Side-chain replacements in an antibody Fv modelled against a bacterial acyl-CoA thioesterase

The target was a bacterial acyl-CoA thioesterase, from a family of enzymes that hydrolyse acyl-CoA thioesters. The site comprised a helix near its C-terminus, a proline-rich loop following an earlier helix, and neighbouring parts of both chain ends.

Target sequence: MTAEPPMFSHRLRVRYAEVDAQAVVYNAHYLMYYDIALVEYLRAQGLPEPATPPEPGRDFVVKRTSLEFDAPLRLDDLFDVTCRVARLGRSSITFALTIVRAGESTPCNRGEIIWVYTDMQQRRACPIPAHLRALLLGAATTSAPARP

Starting Fv: VH: EVKLHQSGAELVNPGASVKISCKAPGYISLSYLLEWVKQRPGHGLEWIGEINTRNGKTNYNEKFKDKATFTADTSSNTAYMQLSSLTSDDSAVYYCAKVNFLYWGQGTTVTVSS VL: DIELTQSPSSMYASLGERVTITCKASQDVYNALNWFQQKPGKSPKTLIYHANYLQDGVPSRFSGSGSGQDYSLIISSLEFEDMGIYYCLQQFKKPYTFGGGTKLELK

This is the structural model for those sequences.
């Protein structure tokens, strides 16, 4: 029953290229917003860029992505993408993400993304080592603001 | 056991400066945040600050912002801390740490002579 | 700054005994709390990260528990090599801060 812990957040603005004829964001772009926020989360934790594997021959692979659409984002909306680690297993990590319009508290969209730590040669799940666990569980709560 | 390698002990005069190095093994260098810690007998452990070795961004503990300066050389996976205007209060063991303090250096003893 | 208060500051315990060391934070640190062991003349060694995750290579007799402001390090059955000083560290809010330490000695 305690207050929710502070969550990592990254602020974005809906741009013209992202909306349909009714100025509503097309559903595929919500996953892009979540991917942007996850990259910024990793950067804030001190992890390398997504193109750099965390260990030679091993990397995270997306296992599952699910999105729930509760309300639309519209052209020029300012919104926050929040991210937290919902579950950390032996070989997997589950992120829980939300999109909230600036100044509001009710999510417009909710997401869940599961990554599996994978030996890329054998294409099999492998244990997440402690150094990656510690970085993924870090305490950073915000990203750097977007530059003009 | 994974260890960061720090430069050796220093004996220095008051008012001088000293520069301590900390080198990470290759796979640990994939984590860009590096922490510096001071330990004096009777004063416990104090966080001096951190540097992101990728982009050079620093965060200093306010207590040390006029004492310590962090730099890094990504080509050699080496971070540096310079301590300036040394006094006897700066005599301590200094540690580096990485990956949310999971890996520590062996420590560098700095002794400021009278 | 977030203050961490460790208890006890020192203690004696017998081999095989269950040992509990506590760390109280001045505010919620949301499990961003690590435990370290330091032996004389050596650098700190991380035992527990993020309140209750065991570092690779650390014996399973060590565990961490707690949440909010109240955290504990537990040694289920004390062994001779467990003598030393134990510290907690919070990484929730900068400046990061350490507890004052708990010296564990053989009875």
């Amino acid at each position: 029953m305690t207050a929710e812990p502070p969550m990592f957040s990254h602020r974005l603005r809906v741009r013209y290229a992202e909306v349909d004829a009714q100025a509503v964001v097309y559903n595929a772009h919500y996953l892009m917003y979540y991917d942007i926020a996850l990259v910024e989360y990793l950067r804030a934790q001190g992890l390398p860029e997504p193109a750099t594997p965390p260990e030679p021959g091993r990397d995270f692979v997306v296992k599952r992505t699910s999105l729930e659409f509760d309300a639309p984002l519209r052209l020029d909306d300012l919104f926050d993408v929040t991210c937290r680690v919902a579950r950390l297993g032996r070989s997997s990590i589950t992120f829980a993400l939300t999109i909230v319009r600036a100044g509001e508290s009710t999510p417009c969209n909710r997401g869940e993304i599961i990554w599996v730590y994978t030996d890329m040669q054998q294409r099999r799940a492998c244990p997440i080592p402690a150094h990656l666990r510690a970085l993924l569980l870090g305490a950073a709560t915000t990203s750097a603001p977007a530059r003009p | 056991e994974v260890k960061l390698h720090q430069s050796g002990a220093e004996l220095v005069n008051p008012g001088a400066s000293v520069k301590i190095s900390c080198k990470a093994p290759g796979y640990i260098s994939l984590s860009y945040l590096l922490e510096w810690v001071k330990q004096r007998p009777g004063h416990g452990l104090e966080w001096i600050g951190e540097i992101n070795t990728r982009n050079g961004k620093t965060n200093y503990n306010e207590k040390f912002k006029d004492k310590a300066t962090f730099t890094a050389d990504t080509s050699s996976n080496t971070a540096y801390m310079q301590l300036s205007s040394l006094t006897s209060d700066d005599s301590a063991v200094y540690y580096c740490a990485k990956v949310n303090f999971l890996y520590w250096g062996q420590g560098t003893t700095v002794t400021v002579s009278s | 700054d977030i203050e961490l208060t460790q208890s006890p500051s020192s203690m004696y315990a017998s081999l095989g005994e269950r040992v509990t060391i506590t760390c109280k934070a001045s505010q919620d640190v949301y499990n961003a709390l690590n435990w370290f062991q330091q032996k004389p003349g050596k650098s700190p060694k991380t035992l527990i990260y993020h309140a209750n995750y065991l570092q690779d290579g650390v014996p399973s007799r060590f565990s961490g528990s707690g949440s909010g402001q109240d955290y504990s390090l537990i040694i289920s059955s004390l062994e001779f090599e467990d003598m030393g000083i134990y510290y907690c560290l919070q990484q929730f809010k900068k400046p990061y801060t350490f507890g004052g330490g708990t010296k564990l000695e053989l009875k």

All structures and binding changes were computational predictions, and none was measured. Numbering is sequential along each chain and follows no antibody scheme. Binder residues are marked VH or VL, and all others belong to the target. Each variant was made from, and compared with, the best design so far, called the reference.

(1) VL Asp56→Trp, in CDR-L2: probably a far worse binder. The aspartate had rested against Ala130 in the C-terminal helix. The variant could not be placed on the target with confidence, so its contacts were unknown. A bulky indole may have been hard to accommodate where a small, charged side chain had sat. The starting design remained the reference.

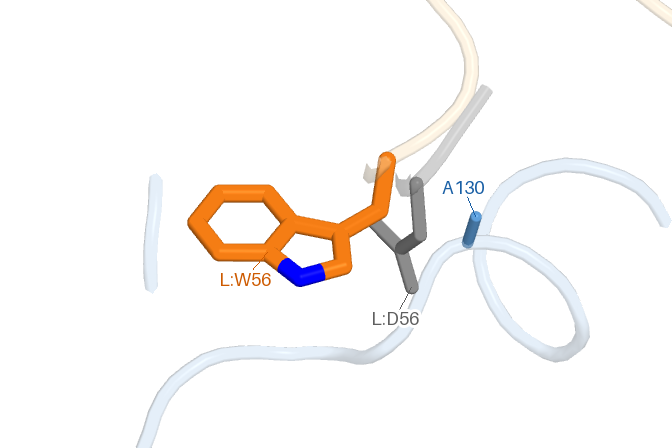
VL Asp56→Trp near target Ala130, with the variant laid onto the earlier design's pose (old side chain gray, new one orange, target residues blue). Each close-up shows one of several predicted models, with close polar atoms joined by dashes; the discussion ignores those that don't recur across predictions.

(2) Modelling suggested that, upon VL Tyr53→His in CDR-L2, the binder retained its affinity. Tyrosine had lain against both Leu88, in a strand, and helical Leu137, whereas the smaller imidazole met only Leu137. The Leu88 contact therefore seemed to contribute little. Tyrosine was kept.

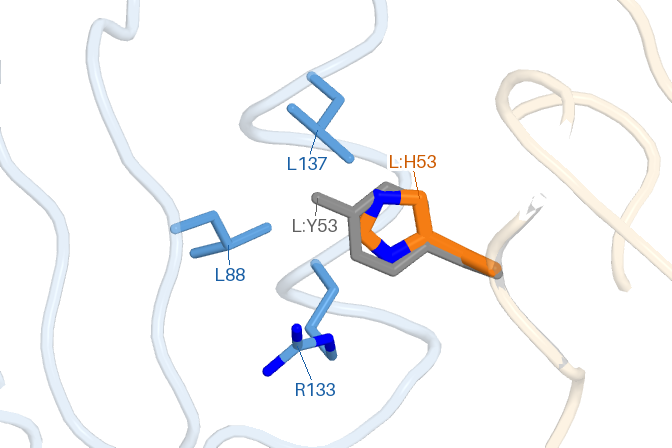
VL Tyr53→His with target Leu88, Arg133 and Leu137.

(3) The pair VH Tyr32→Asn (CDR-H1) and VL Phe92→Tyr (CDR-L3) was predicted to be affinity-neutral. VH Asn32 preserved the main-chain hydrogen bond to Gly46, which needs no particular side chain. It exchanged the ring's packing on Leu47 and Pro48 for contact with Gly46 and a hydrogen bond to the Leu47 backbone. VL Tyr92 met Pro6 as phenylalanine had, and VL Tyr53 picked up Arg133. Polar bonding may have offset the lost packing. Neither replacement was retained.

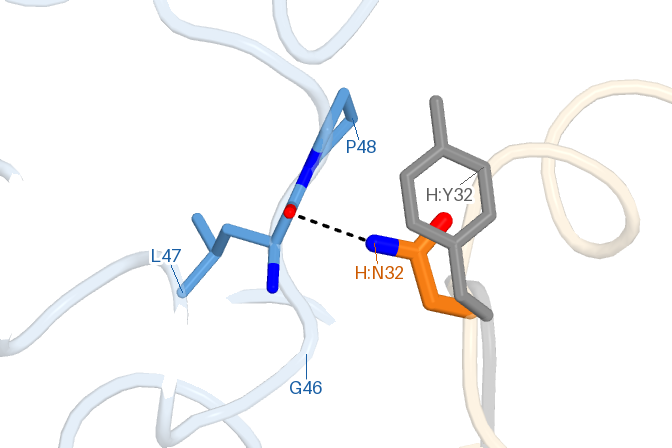
VH Tyr32→Asn with target Gly46, Leu47 and Pro48.

(4) After VH Leu30→Phe (CDR-H1) and VH Arg54→Lys (CDR-H2), the computed affinity was level with that of the reference. Leucine had only grazed the proline-rich loop, while phenylalanine settled against Leu47, Pro48, His131 and Leu135. Lysine maintained the salt bridge to Glu49 without arginine's packing there, and VH Tyr32 lost touch with Leu47. The new hydrophobic contacts may have merely balanced these losses. The reference was unchanged.

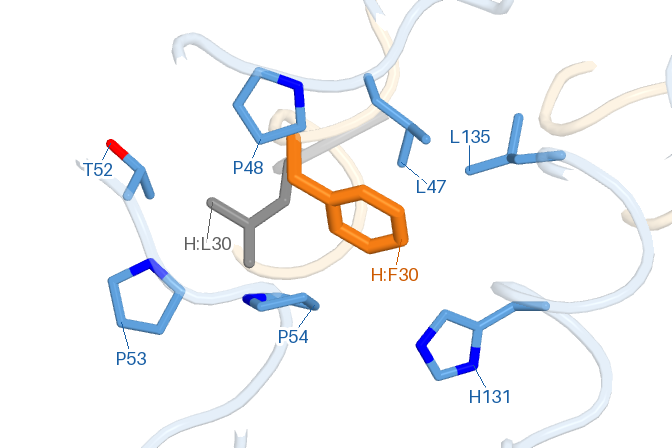
VH Leu30→Phe with target Leu47, Pro48, Pro54, His131 and Leu135.

(5) Once VH Tyr32→Asn was combined with VH Arg54→Lys, the binder was expected to hold the target much as before. Asparagine again bonded to the Gly46 and Leu47 backbone in place of the ring's packing. This time, however, lysine made no lasting contact with the target. The salt bridge to Glu49 thus appeared dispensable, perhaps because exposed ion pairs compete with water. The pair was not carried forward.

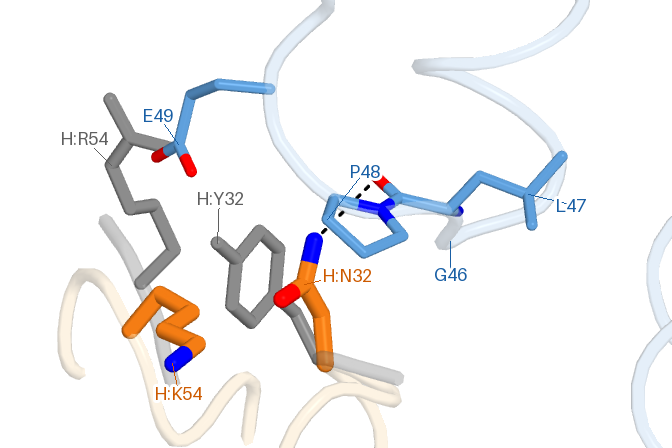
VH Tyr32→Asn and VH Arg54→Lys with target Gly46, Leu47, Pro48 and Glu49.

(6) VH Leu30→Val, examined alone, did not move predicted binding appreciably. The compact valine rested on Pro48 and Pro54, which leucine had only brushed, and the adjacent VH Ser31 came against Leu135. These small nonpolar contacts presumably buried too little surface to matter. Leucine stayed.

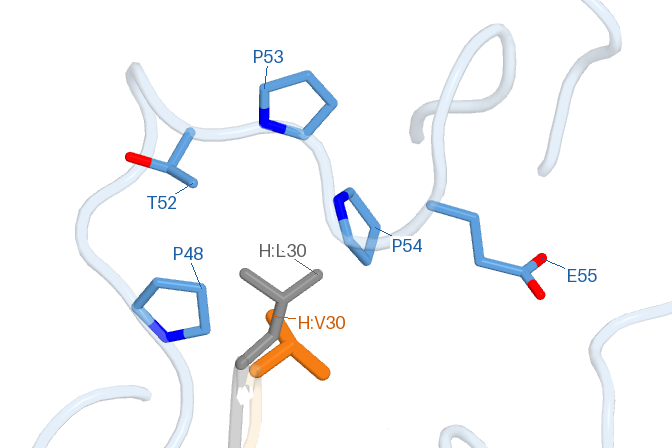
VH Leu30→Val with target Pro48, Thr52, Pro53, Pro54 and Glu55.

(7) VL Phe92→Ile, in CDR-L3: probably a neutral change. Isoleucine sat against Pro6, near the target's N-terminus, just as phenylalanine and tyrosine had. The proline seemed to accept an aliphatic partner as readily as an aromatic one. Phenylalanine was retained.

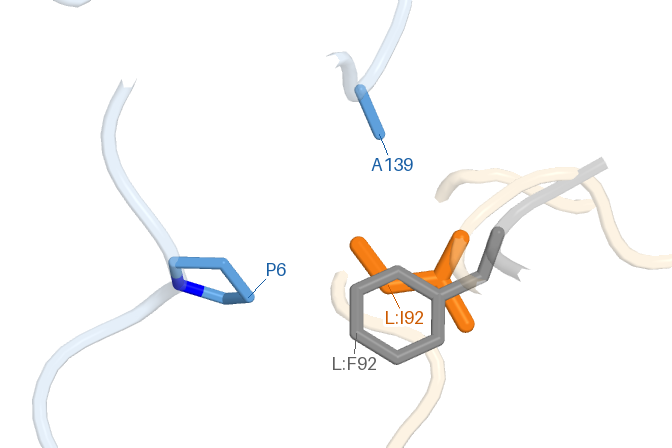
VL Phe92→Ile with target Pro6 and Ala139.

(8) Upon VH Asn100→Lys in CDR-H3, the modelled binder gained affinity for the target. Asparagine had touched Ala134 and hydrogen-bonded to its backbone. Lysine gave up that bond but lay along both Ala134 and Leu135, and it formed a hydrogen bond to Gln45 in the earlier helix. Its methylene chain plausibly suited the nonpolar helix face while its amine reached a polar partner beyond, linking two parts of the site. This variant became the reference.

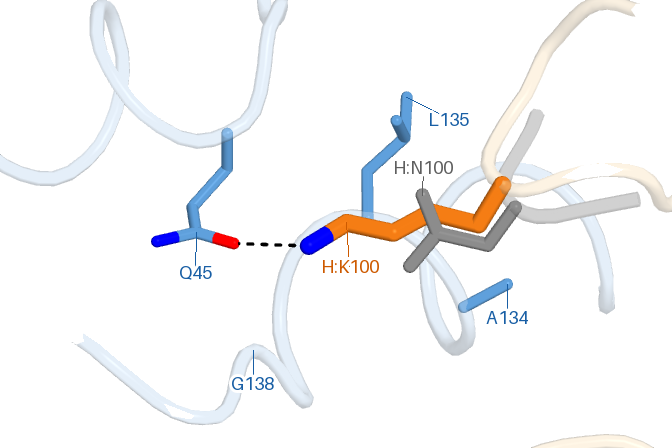
VH Asn100→Lys with target Gln45, Ala134, Leu135 and Gly138.

(9) In the modelled complex, VH Lys100→Pro was an affinity-reducing change. The bond to Gln45 and the packing on Ala134 and Leu135 disappeared, and proline found no stable partner. New contacts of VH Tyr32 with Gly46 and of VL Tyr53 with Arg133 did not compensate. Proline lacks both reach and a hydrogen-bond donor, which probably explained the loss, and it may also have constrained CDR-H3. Lysine was kept.

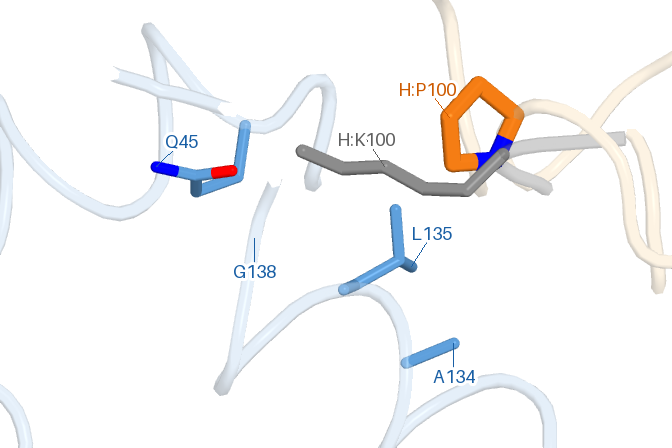
VH Lys100→Pro with target Gln45, Ala134, Leu135 and Gly138.

(10) After VL Ala32→Ile in CDR-L1, predicted affinity was on a par with the reference. Alanine had scarcely reached Ala139, just beyond the C-terminal helix, and the larger isoleucine made definite contact with it. A lone methyl group at the edge of the site probably offered little surface to bury. The replacement was not adopted.

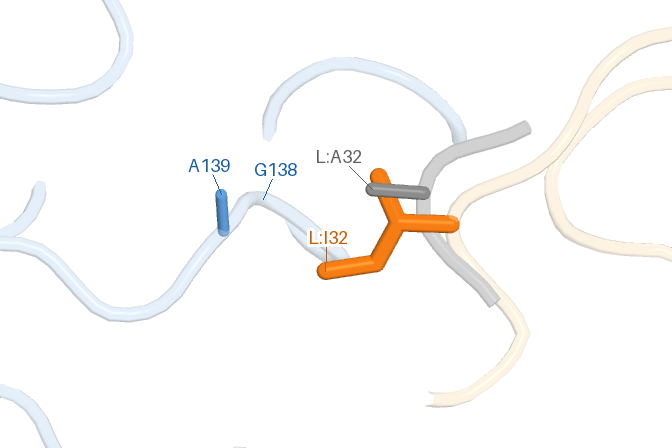
VL Ala32→Ile with target Gly138 and Ala139.

(11) With VH Arg54→Tyr in place, the binder was computed to bind about as tightly as before. The salt bridge to Glu49 gave way to a hydrogen bond with the same residue, and the ring lay against Glu49 and Arg147 of the C-terminal tail. As in variant 5, the ion pair appeared inessential. Arginine remained in the reference.

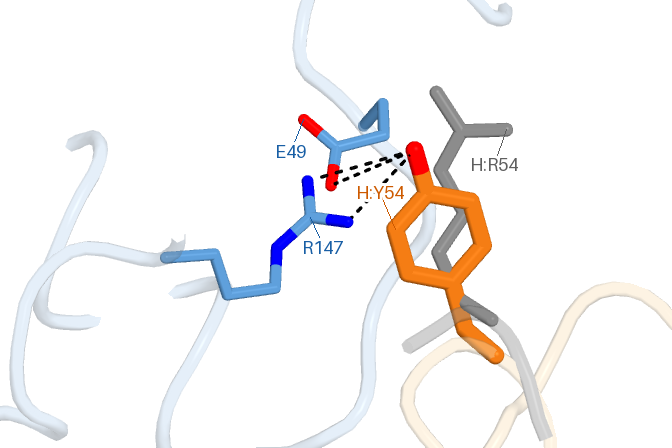
VH Arg54→Tyr with target Glu49 and Arg147.

(12) VL Tyr49→Ile, at a framework position bordering CDR-L2, impaired predicted binding. The tyrosine had covered Ala130, Arg133 and Ala134, which lie on one face of the C-terminal helix. Isoleucine kept Ala134 and reached Leu137 but lost Ala130 and Arg133. A flat ring probably spanned this shallow surface better than a short, branched chain could. The variant was discarded.

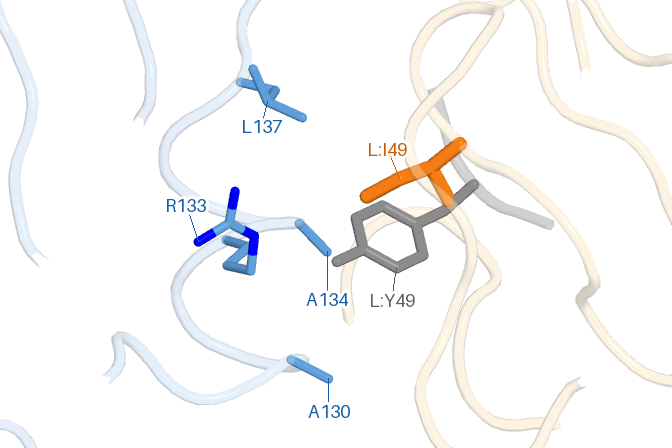
VL Tyr49→Ile with target Ala130, Arg133, Ala134 and Leu137.

(13) VH Ser31→Thr (CDR-H1) with VH Tyr103→Asn (CDR-H3): probably no real change in binding. Threonine pressed on Leu135, which serine had only skimmed, while asparagine lost the tyrosine's contact with His131. Nearby, VH Tyr32 gained packing on Gly46 and VH Leu33 on Gln45. The gains and the loss may have cancelled, or each may have been minor. Neither replacement was kept.

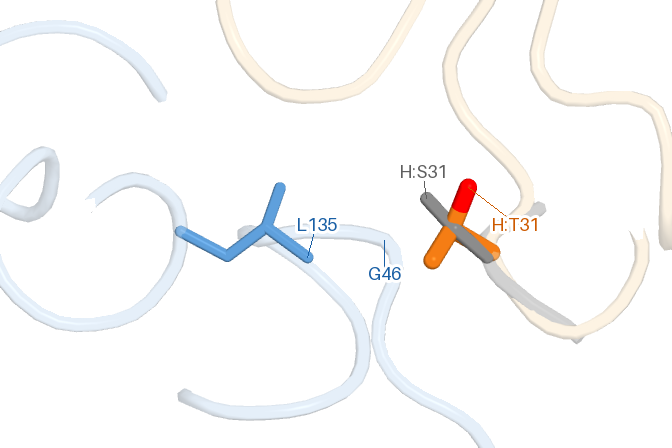
VH Ser31→Thr with target Gly46 and Leu135.

(14) Modelling indicated that VH Val99→Thr, in CDR-H3, left affinity about the same. Threonine has nearly the shape of valine and occupied the same place against His131 and Leu135. Shape therefore seemed to matter more here than the difference between a methyl and a hydroxyl. Valine was retained.

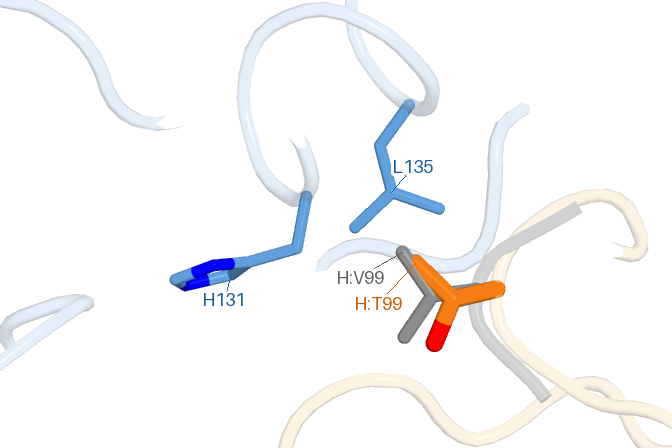
VH Val99→Thr with target His131 and Leu135.

(15) VH Ser31→Arg, in CDR-H1, was predicted to be affinity-enhancing. Serine had made only glancing contact with Gly46 and Leu135. Arginine extended across Leu47, Pro54 and Leu135 and hydrogen-bonded to the Pro54 backbone. VH Tyr32 also gained Gly46 and VH Leu33 gained Gln45, while VL Tyr53 left Leu88. Those two neighbouring gains and the Leu135 contact had also occurred in neutral variant 13, so arginine's reach into the proline-rich loop was the likelier cause. This variant became the reference.

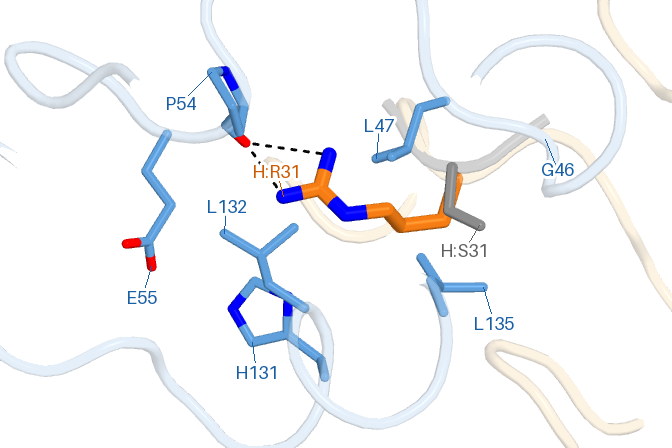
VH Ser31→Arg with target Gly46, Leu47, Pro54 and Leu135.

(16) After VH Leu33→Ile (CDR-H1) and VL Tyr49→Phe (framework), the binder showed a predicted gain in affinity over the reference. Isoleucine kept Gly46 but released Gln45. Phenylalanine covered Ala130, Arg133 and Ala134 as tyrosine had, suggesting that the hydroxyl was unnecessary. In CDR-L2, VL Tyr53 regained Leu88, and VL Asp56 came back against Ala130 and hydrogen-bonded to its backbone. A closer seating of that loop may have helped, but the replaced residues' own contacts did not explain the gain, and neither could be credited alone. Both were carried forward.

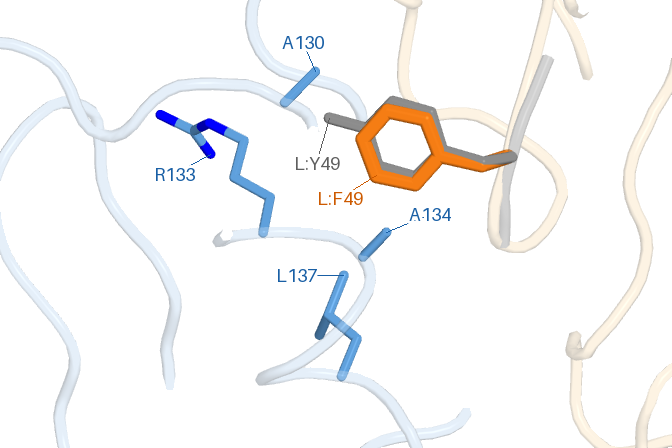
VL Tyr49→Phe with target Ala130, Arg133, Ala134 and Leu137.

Variant 16 was the best design overall, carrying VH Ser31→Arg, VH Leu33→Ile, VH Asn100→Lys and VL Tyr49→Phe. It was predicted to bind far better than the starting Fv, with moderate confidence in the modelled interface.

Final Fv: VH: EVKLHQSGAELVNPGASVKISCKAPGYISLRYILEWVKQRPGHGLEWIGEINTRNGKTNYNEKFKDKATFTADTSSNTAYMQLSSLTSDDSAVYYCAKVKFLYWGQGTTVTVSS VL: DIELTQSPSSMYASLGERVTITCKASQDVYNALNWFQQKPGKSPKTLIFHANYLQDGVPSRFSGSGSGQDYSLIISSLEFEDMGIYYCLQQFKKPYTFGGGTKLELK

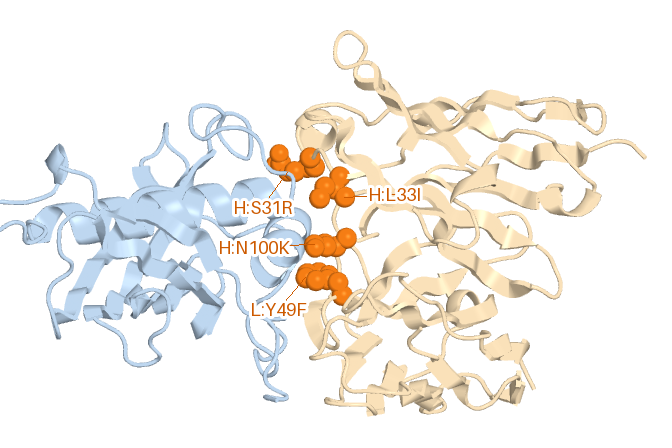
The whole final complex, with the target pale blue, the binder pale orange and the side chains that differ from the start as orange spheres.

Taken together, the predictions favored a binder that engaged both the helix face from Ala130 to Leu137 and the stretch from Gln45 to Pro54. Long side chains with a nonpolar stem and a hydrogen-bonding tip suited two positions: lysine at VH 100, crossing Ala134 and Leu135 to Gln45, and arginine at VH 31, lying on Leu47 and Pro54 and bonding to the latter's backbone. The helix face favored an aromatic ring at VL 49, supported by VH Val99 and VH Leu102, with aspartate at VL 56 beside Ala130. The backbone of VH 32 bonded to Gly46 with either side chain tested.

VH 30, VH 54, VL 32, VL 53 and VL 92 tolerated the replacements tried, but extra small contacts there brought no predicted benefit. The models argued against proline at VH 100, isoleucine at VL 49 and, most strongly, tryptophan at VL 56.